# Tuning a minibinder against a pentapeptide repeat protein

The target, a pentapeptide repeat-containing protein from Cyanophyceae: MDVEEFFRRYEAGERDFSGVDLSGANLEGVVLEDVNFVGADLSGASLCEASLNRVDLSKAELSGASFSEAGLVEVNLTGAILTNTFFGEPCMRRVNLTRVDLSEVNILWIENERRIKGIILCDTTMPDGTIRNDHCI

The starting design, an 85-residue helical minibinder: MKMEKELMELFRELKRAIKKKNSEEALEILREIRRILFEMDDDDAEEIFLEVSQMKRAIKRNGITPENREELLETVQEIMEELSQ

The two are predicted to dock like this:
């Protein structure tokens, strides 16, 4: 699916984009709410300066994607593939990182309490290789 | 120092940049506004964060034109009124 078609469908009220192929897409600065991206291919996509609110990215392919300066609120990243994903200085509130491997993510942001709050860590591999289970239920 | 005072000053600067149709300056100011709103960590700031992000996207895609300048100024004024409650 190309980016123009994605935006046409989104603006028409469509929210279920599970399994969609948006690999390499330029999504810079997009403002998305209530989107289902479960299992979507966003590999190599640019989401720099995006604002994602109540977006489900569980099991999404995000390898090589960029979230530099993105704002993520109530985003589900459970089981997402983040190999070589770049976050830069993201803002995160209530983001679910269950079963995410952060060991190959170049991040300095994870300890910034002003930008990162309410993240869920369960079976999450941290950048230093340790596994966190702070919020398993 | 209260973040609301700093934020109000940035919105005043944003209005000036929009009046001058200086898209690059407006986008830089909007980037700072987004960071401050997120650090405030409250429900009202999260709502305004989305509004500011939509404005930033509109300016990035279309620039500031004679046709959209007045609408952009109205949006900024509405946001400032919400913050001044």

The binder's second and third helices lie across a row of target strands and their flanking loops. The target offers nonpolar patches around Val31, Val73 and Cys91, acidic loops at Glu28, Glu49 and Glu69, and a basic stretch including Arg93, Arg94, Arg114, Arg115 and Lys117.

All structures and outcomes here are computed, and none has been checked by experiment. Each candidate mutates the incumbent, the best design so far, and is compared with it.

## 1. L30A

Carrying L30A, the design is probably a weaker binder than the incumbent. The binder's Leu30, on helix 2, has no steady target contact, yet with alanine the model cannot place the binder reliably. Contacts don't explain this; perhaps leucine supports the binder's own fold.

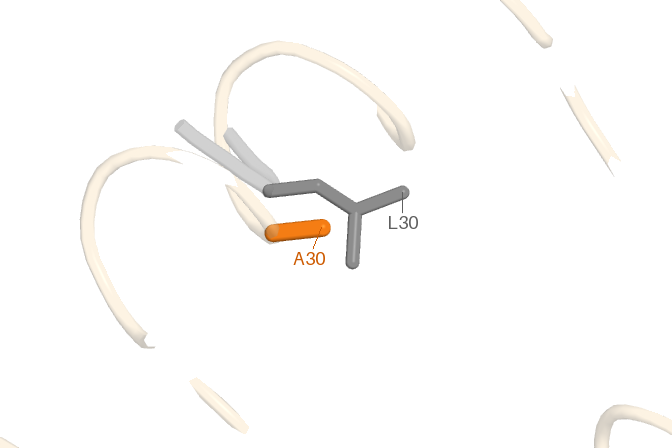
L30A, with no target residue near enough to draw; close-ups show old side chains in gray, new ones in orange and target residues in blue. Here and below, any dashes link polar atoms that lie close in one sampled model; the discussion ignores those that don't recur across predictions.

## 2. R31E and F38Y

For R31E with F38Y, the model expects binding to fall sharply. On helix 2, Arg31 pairs with the target's Glu69, while Phe38 rests against its Val73, Cys91, Met92 and Arg93. The variant has no dependable docking position. Glutamate could repel Glu69, and tyrosine's hydroxyl could be awkward to bury, but the effects can't be separated.

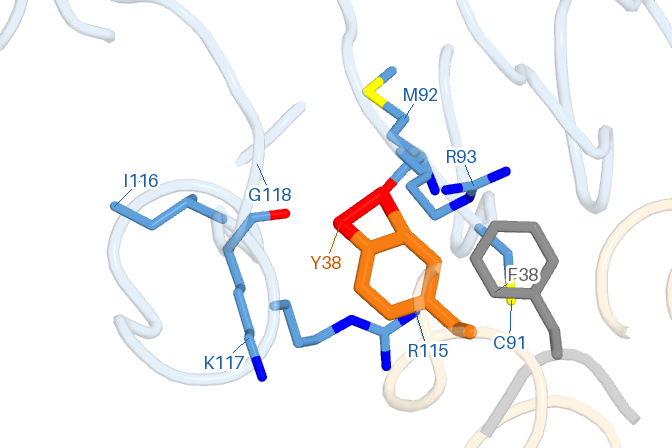
F38Y near the target's Cys91, Met92, Arg93 and Arg115.

## 3. E46R and Q54N

The variant with E46R and Q54N is predicted to bind less tightly than the incumbent. On helix 3, Glu46 forms a salt bridge with the target's Arg94, and Gln54 touches its Val31. Arginine brings positive charge to a basic patch and asparagine shortens the reach, so either might explain why the modelled complex becomes uncertain.

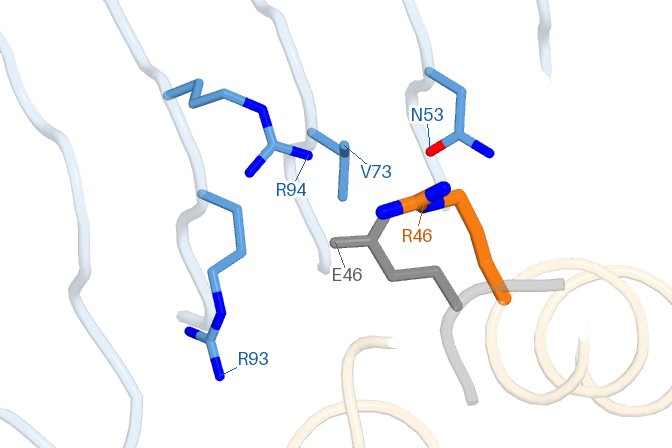
E46R beside the target's Val73, Arg93 and Arg94.

## 4. R57Q

Carrying R57Q, the design is probably a stronger binder, and it becomes the incumbent. Arg57, on helix 3, hydrogen-bonds to the backbone of the target's Glu28 and lies over Gly29 and Val30. Glutamine instead settles against Val30 and Val31.

The binder's Leu50 also shifts from the target's Asn53 to Glu33, while two polar links disappear: binder Arg34 to target Ser51, and binder Asp41 to target Arg93. A shorter, neutral side chain may seat the helix well enough to outweigh those losses.

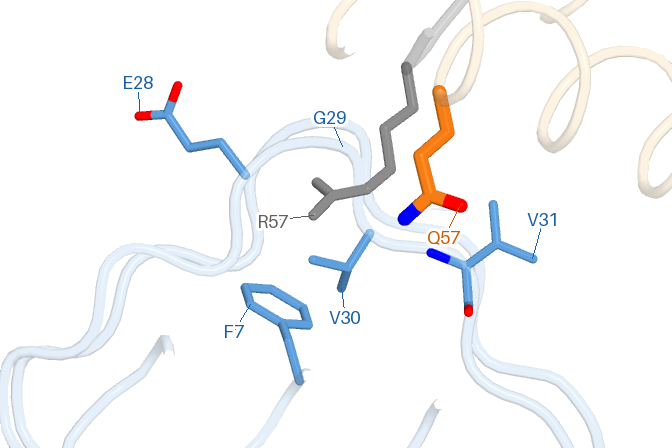
R57Q beside the target's Glu28, Gly29, Val30 and Val31.

## 5. L50E

For L50E, the model expects binding to drop steeply. Leu50, on helix 3, leans against the target's Glu33, and with glutamate no convincing complex emerges. The likely problem is that a nonpolar contact gives way to two neighboring negative charges.

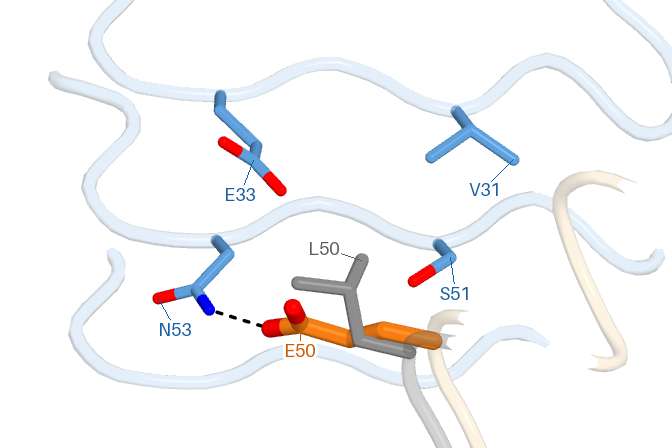
L50E among the target's Val31, Glu33, Ser51 and Asn53.

## 6. E39L and K56E

The complex with E39L and K56E is predicted to be much weaker than the incumbent's. Glu39, on helix 2, touches the target's Arg114 and pairs with Arg115; Lys56, on helix 3, pairs with its Glu49. The variant's placement is unreliable. Leucine cannot form the first salt bridge and glutamate would turn the second into repulsion, so both are suspects.

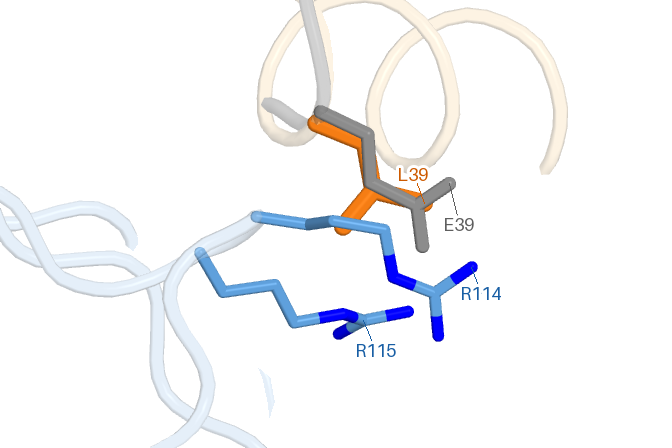
E39L, overlaid on the earlier design's pose, near the target's Arg114 and Arg115.

## 7. E46A and Q57Y

Carrying E46A and Q57Y, the design is probably a far weaker binder. The incumbent's Glu46 pairs with the target's Arg93 and Arg94, and Gln57 sits against its Val30 and Val31. Alanine gives up the charge, tyrosine adds bulk, and the model finds no trustworthy arrangement. Neither mutation can be blamed alone.

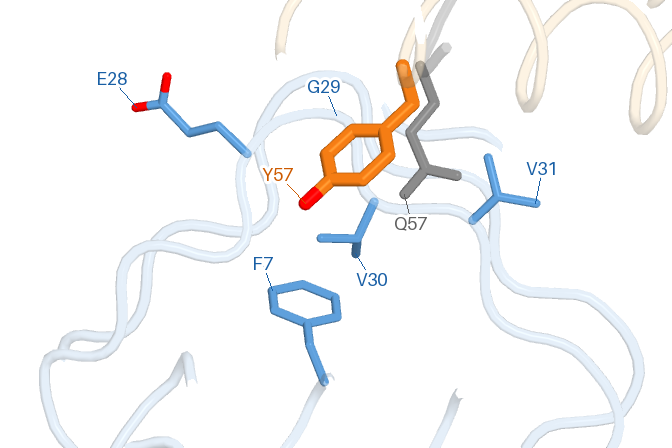
Q57Y beside the target's Glu28, Gly29, Val30 and Val31.

## 8. F38K and Q57Y

For F38K with Q57Y, the model expects binding to fall. Phe38 here touches the target's Gly71 and Cys91. Lysine keeps the Cys91 contact and hydrogen-bonds to the Glu69 backbone, but approaches the target's positive Arg115. The binder's Tyr57 covers target Gly29 and Val30, giving up Val31.

Repulsion and altered packing may both contribute. Since this variant does dock, Tyr57 alone seems unlikely to explain the previous candidate's uncertain placement.

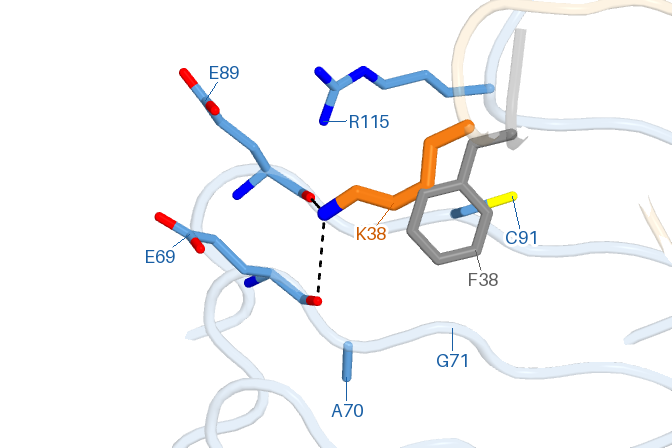
F38K near the target's Glu69, Gly71, Cys91 and Arg115.

## 9. Q54K

The Q54K variant is predicted to bind more tightly and takes over as the incumbent. Like glutamine, the binder's Lys54 touches the target's Val31, but it adds a salt bridge to Glu33. Lysine seems suited to both jobs, with a hydrocarbon stem for the valine and a charged tip for the acid.

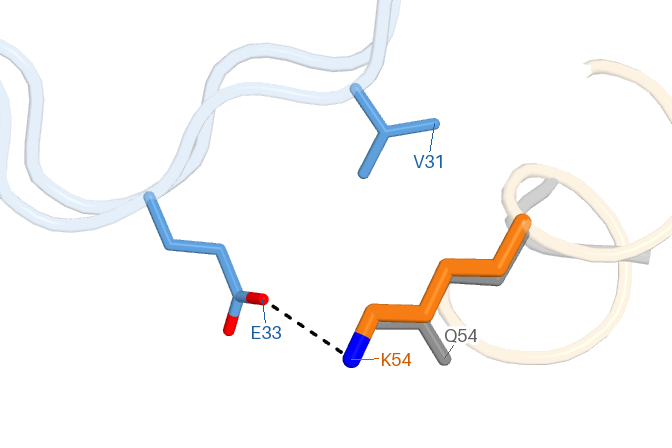
Q54K with the target's Val31 and Glu33.

## 10. F38M and E39D

Carrying F38M and E39D, the design is probably a stronger binder, and both mutations go forward. In the incumbent, Phe38 spans the target's Gly71, Val73 and Cys91 through Arg93; methionine instead meets Glu69, Cys91 and Arg115. The binder's Glu39 pairs with target Arg114 and Arg115, while aspartate keeps only Arg115.

Fewer partners don't obviously explain a gain. Flexible methionine and shorter aspartate may fit more comfortably, but the credit belongs to the pair.

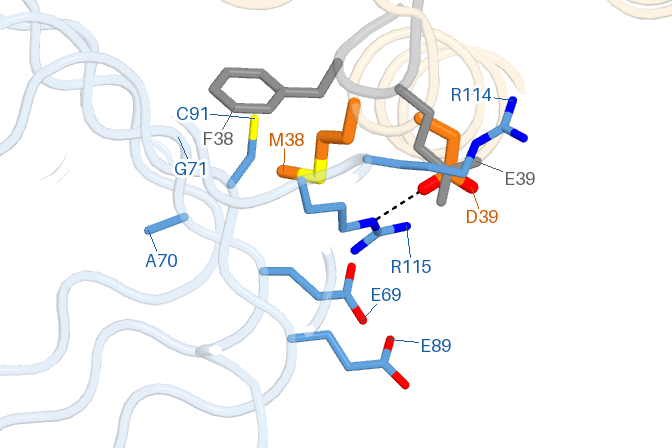
F38M and E39D near the target's Glu69, Cys91, Arg114 and Arg115.

## 11. K60R

For K60R, the model expects binding to hold, so the incumbent stays. Lys60, on helix 3, forms a salt bridge with the target's Glu28 and hydrogen-bonds to its backbone. Arginine trades the hydrogen bond for packing but keeps the bridge, suggesting that either positive residue serves.

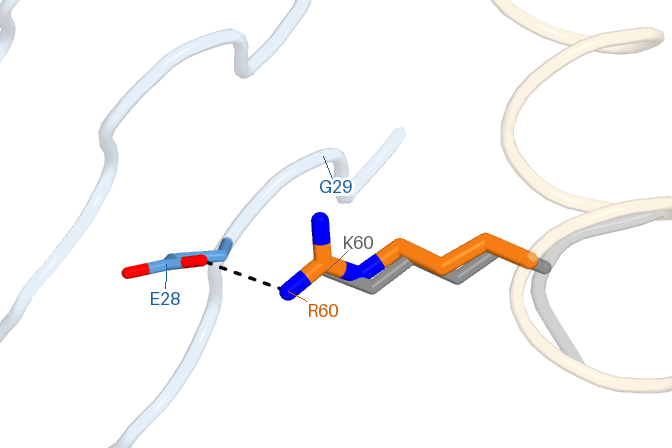
K60R beside the target's Glu28 and Gly29.

## 12. M55V

The M55V variant is predicted to bind about as tightly as the incumbent and is not adopted. Neither side chain at this helix 3 position makes steady target contact. The binder's Lys60 loses its hydrogen bond to the target's Glu28 backbone, apparently at little cost.

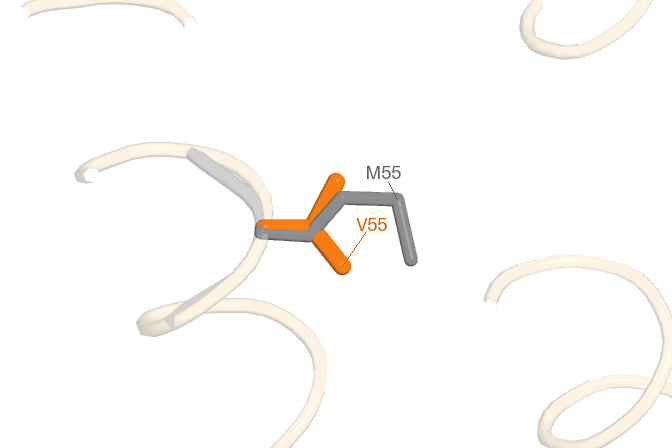
M55V, with no target residue close enough to draw.

## 13. R31H and E46P

Carrying R31H and E46P, the design is probably a much weaker binder. Arg31 bridges the target's Glu49 and Glu69, which histidine only grazes. Glu46 touches the target's Val73 and pairs with Arg94, whereas proline just brushes Val73. Lys60's hydrogen bond to the target backbone also goes. Losing salt bridges on both helices plausibly explains the drop, and proline may also disturb helix 3.

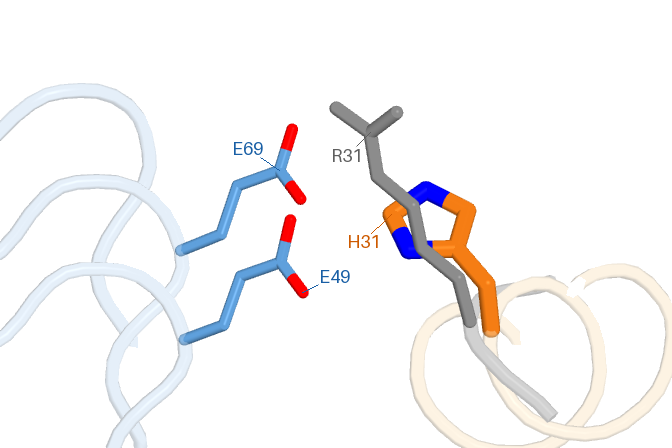
R31H facing the target's Glu49 and Glu69.

## 14. E46K and R61S

For E46K with R61S, the model expects a large fall in binding. At binder position 46, lysine abandons the target's Val73 and Arg94 and presses against the similarly charged Arg93. On helix 3, Arg61 rests on the target's Phe7, a contact serine loses. Every replacement of Glu46 accompanies a predicted loss, though always alongside another mutation.

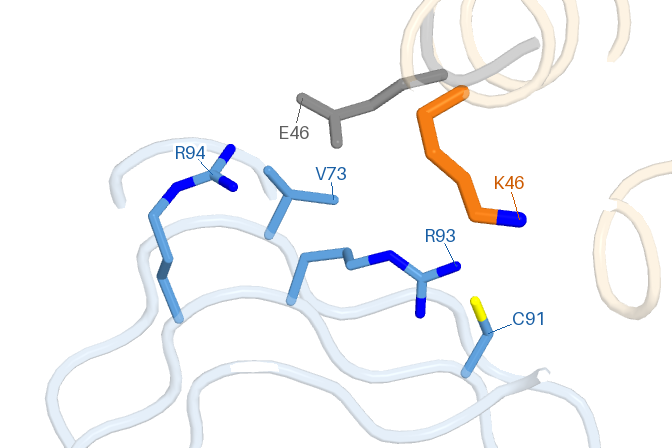
E46K near the target's Val73, Arg93 and Arg94.

## 15. K5E

The K5E variant is predicted to match the incumbent, which stays. Position 5 lies on the binder's first helix, and neither lysine nor glutamate there steadily touches the target. That probably explains why this charge reversal is tolerated.

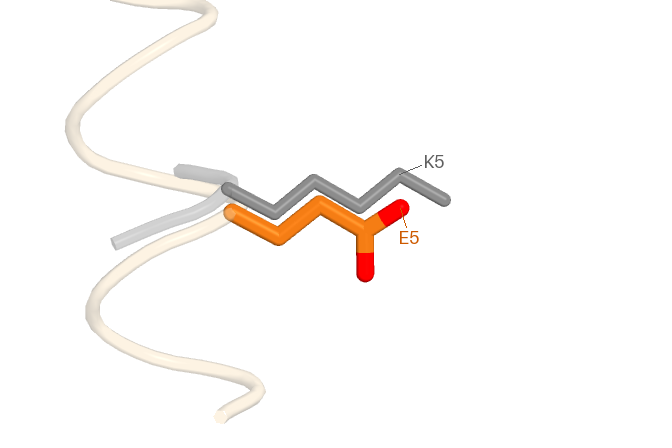
K5E, with no target residue in drawing range.

## 16. D41E

Carrying D41E, the design probably binds no differently, and aspartate is retained. Asp41, in the loop between helices 2 and 3, touches the target's Lys117 and forms a salt bridge with it. Glutamate keeps the contact without the bridge, suggesting that this pairing contributes little.

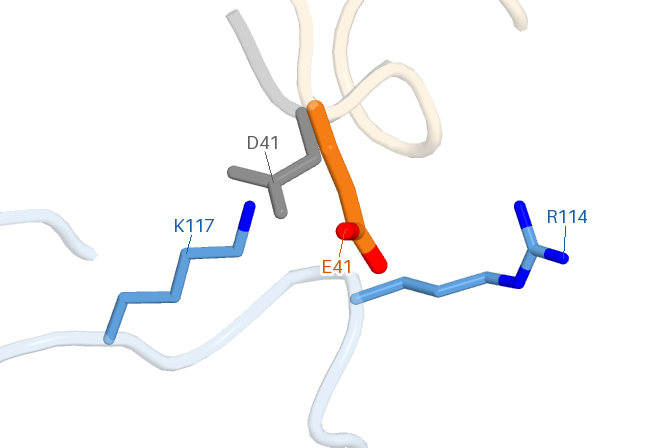
D41E near the target's Arg114 and Lys117.

## 17. S53Y

For S53Y, the model expects binding to fall a long way. The binder's Ser53, on helix 3, only skims the target's Val31 and Ser51. With tyrosine, no reliable docking is found. Light contact need not mean spare room, and the ring may hold the surfaces apart.

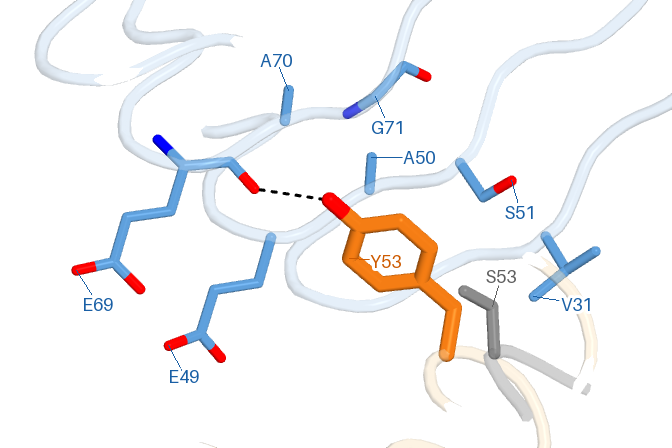
S53Y among the target's Val31, Glu49, Ser51 and Gly71.

## 18. F49R

The F49R variant is predicted to bind less tightly than the incumbent. Phe49, on helix 3, lies over the target's Gly71, while arginine makes only glancing contact with Val73 and Cys91. The binder's Arg34 and Ser53 gain hydrogen bonds to target Ser51, and Lys60 loses its backbone bond. The gains apparently cannot replace a flat ring covering the surface that glycine leaves open.

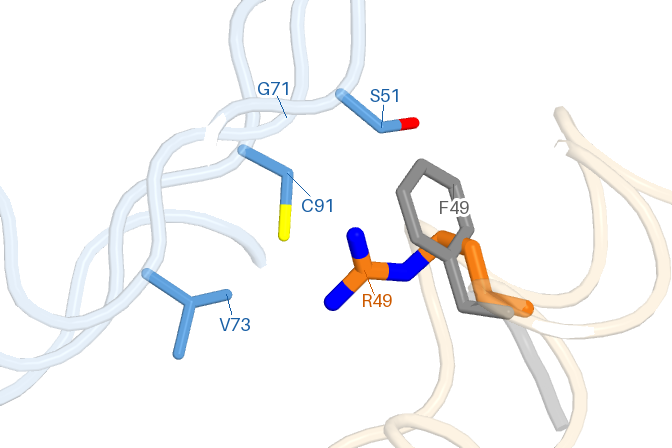
F49R near the target's Ser51, Gly71, Val73 and Cys91.

## 19. S53N

Carrying S53N, the design is probably a far weaker binder. Asparagine touches and hydrogen-bonds to the target's Ser51, which serine only skims, and the binder's Gln57 gains a bond to the Val31 backbone. However, binder Arg31 loses target Glu69, Lys54 loses Val31, and Gln57 loses Val30. As with tyrosine, extra bulk seems to disturb the wider fit.

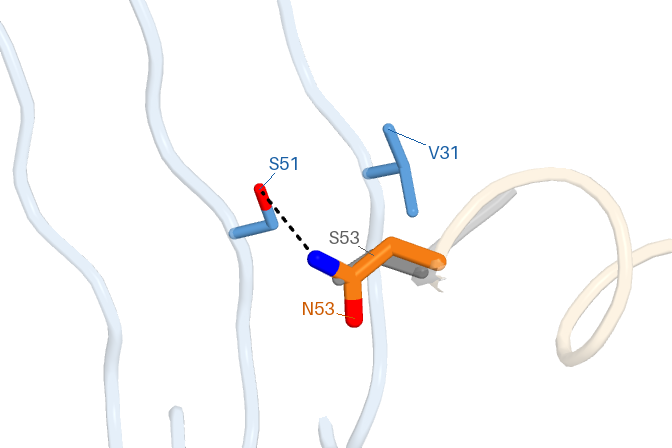
S53N beside the target's Val31 and Ser51.

## The final design

The best design is candidate 10, which combines R57Q, Q54K, F38M and E39D. Its interface is confidently modelled, and its predicted binding is far better than the starting design's.

Its sequence: MKMEKELMELFRELKRAIKKKNSEEALEILREIRRILMDMDDDDAEEIFLEVSKMKQAIKRNGITPENREELLETVQEIMEELSQ

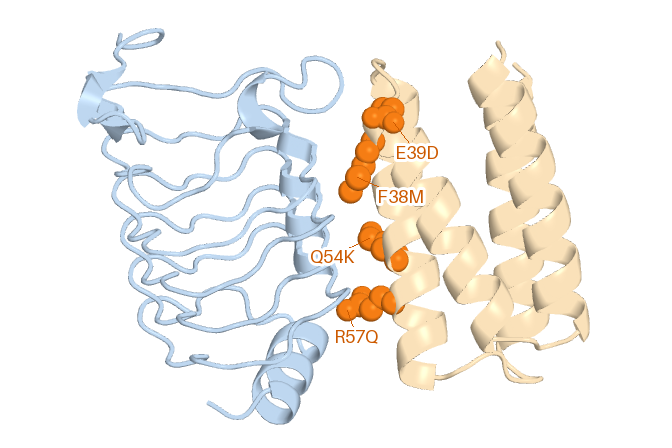
The final complex, with the target in pale blue, the binder in pale orange and side chains that differ from the start as orange spheres.

## What this target wants

The predictions favor a binder that matches the target's charges patch by patch. Binder residues Arg31, Arg35, Lys54, Lys56 and Lys60 meet the target's acids, with arginine equally acceptable at 60, while Arg34 hydrogen-bonds to the target's loop backbones. Binder Asp39 and Glu46 answer target Arg115 and Arg94. The evidence for Lys54 is direct; that for positions 31, 39, 46 and 56 comes from paired mutations, and Arg34 and Arg35 are untested.

For packing, the model favors binder Phe49 over target Gly71, Leu50 against Glu33, and neutral Gln57 against Val30 and Val31. Flexible, nonpolar Met38 suits the target's Cys91 region, at least alongside Asp39. Binder position 53 appears to need a small side chain, and Leu30 is worth keeping despite making no steady target contact.

The predictions argue against placing like charges together, putting charged residues at binder positions 49 or 50, and enlarging Ser53, even when doing so adds a hydrogen bond.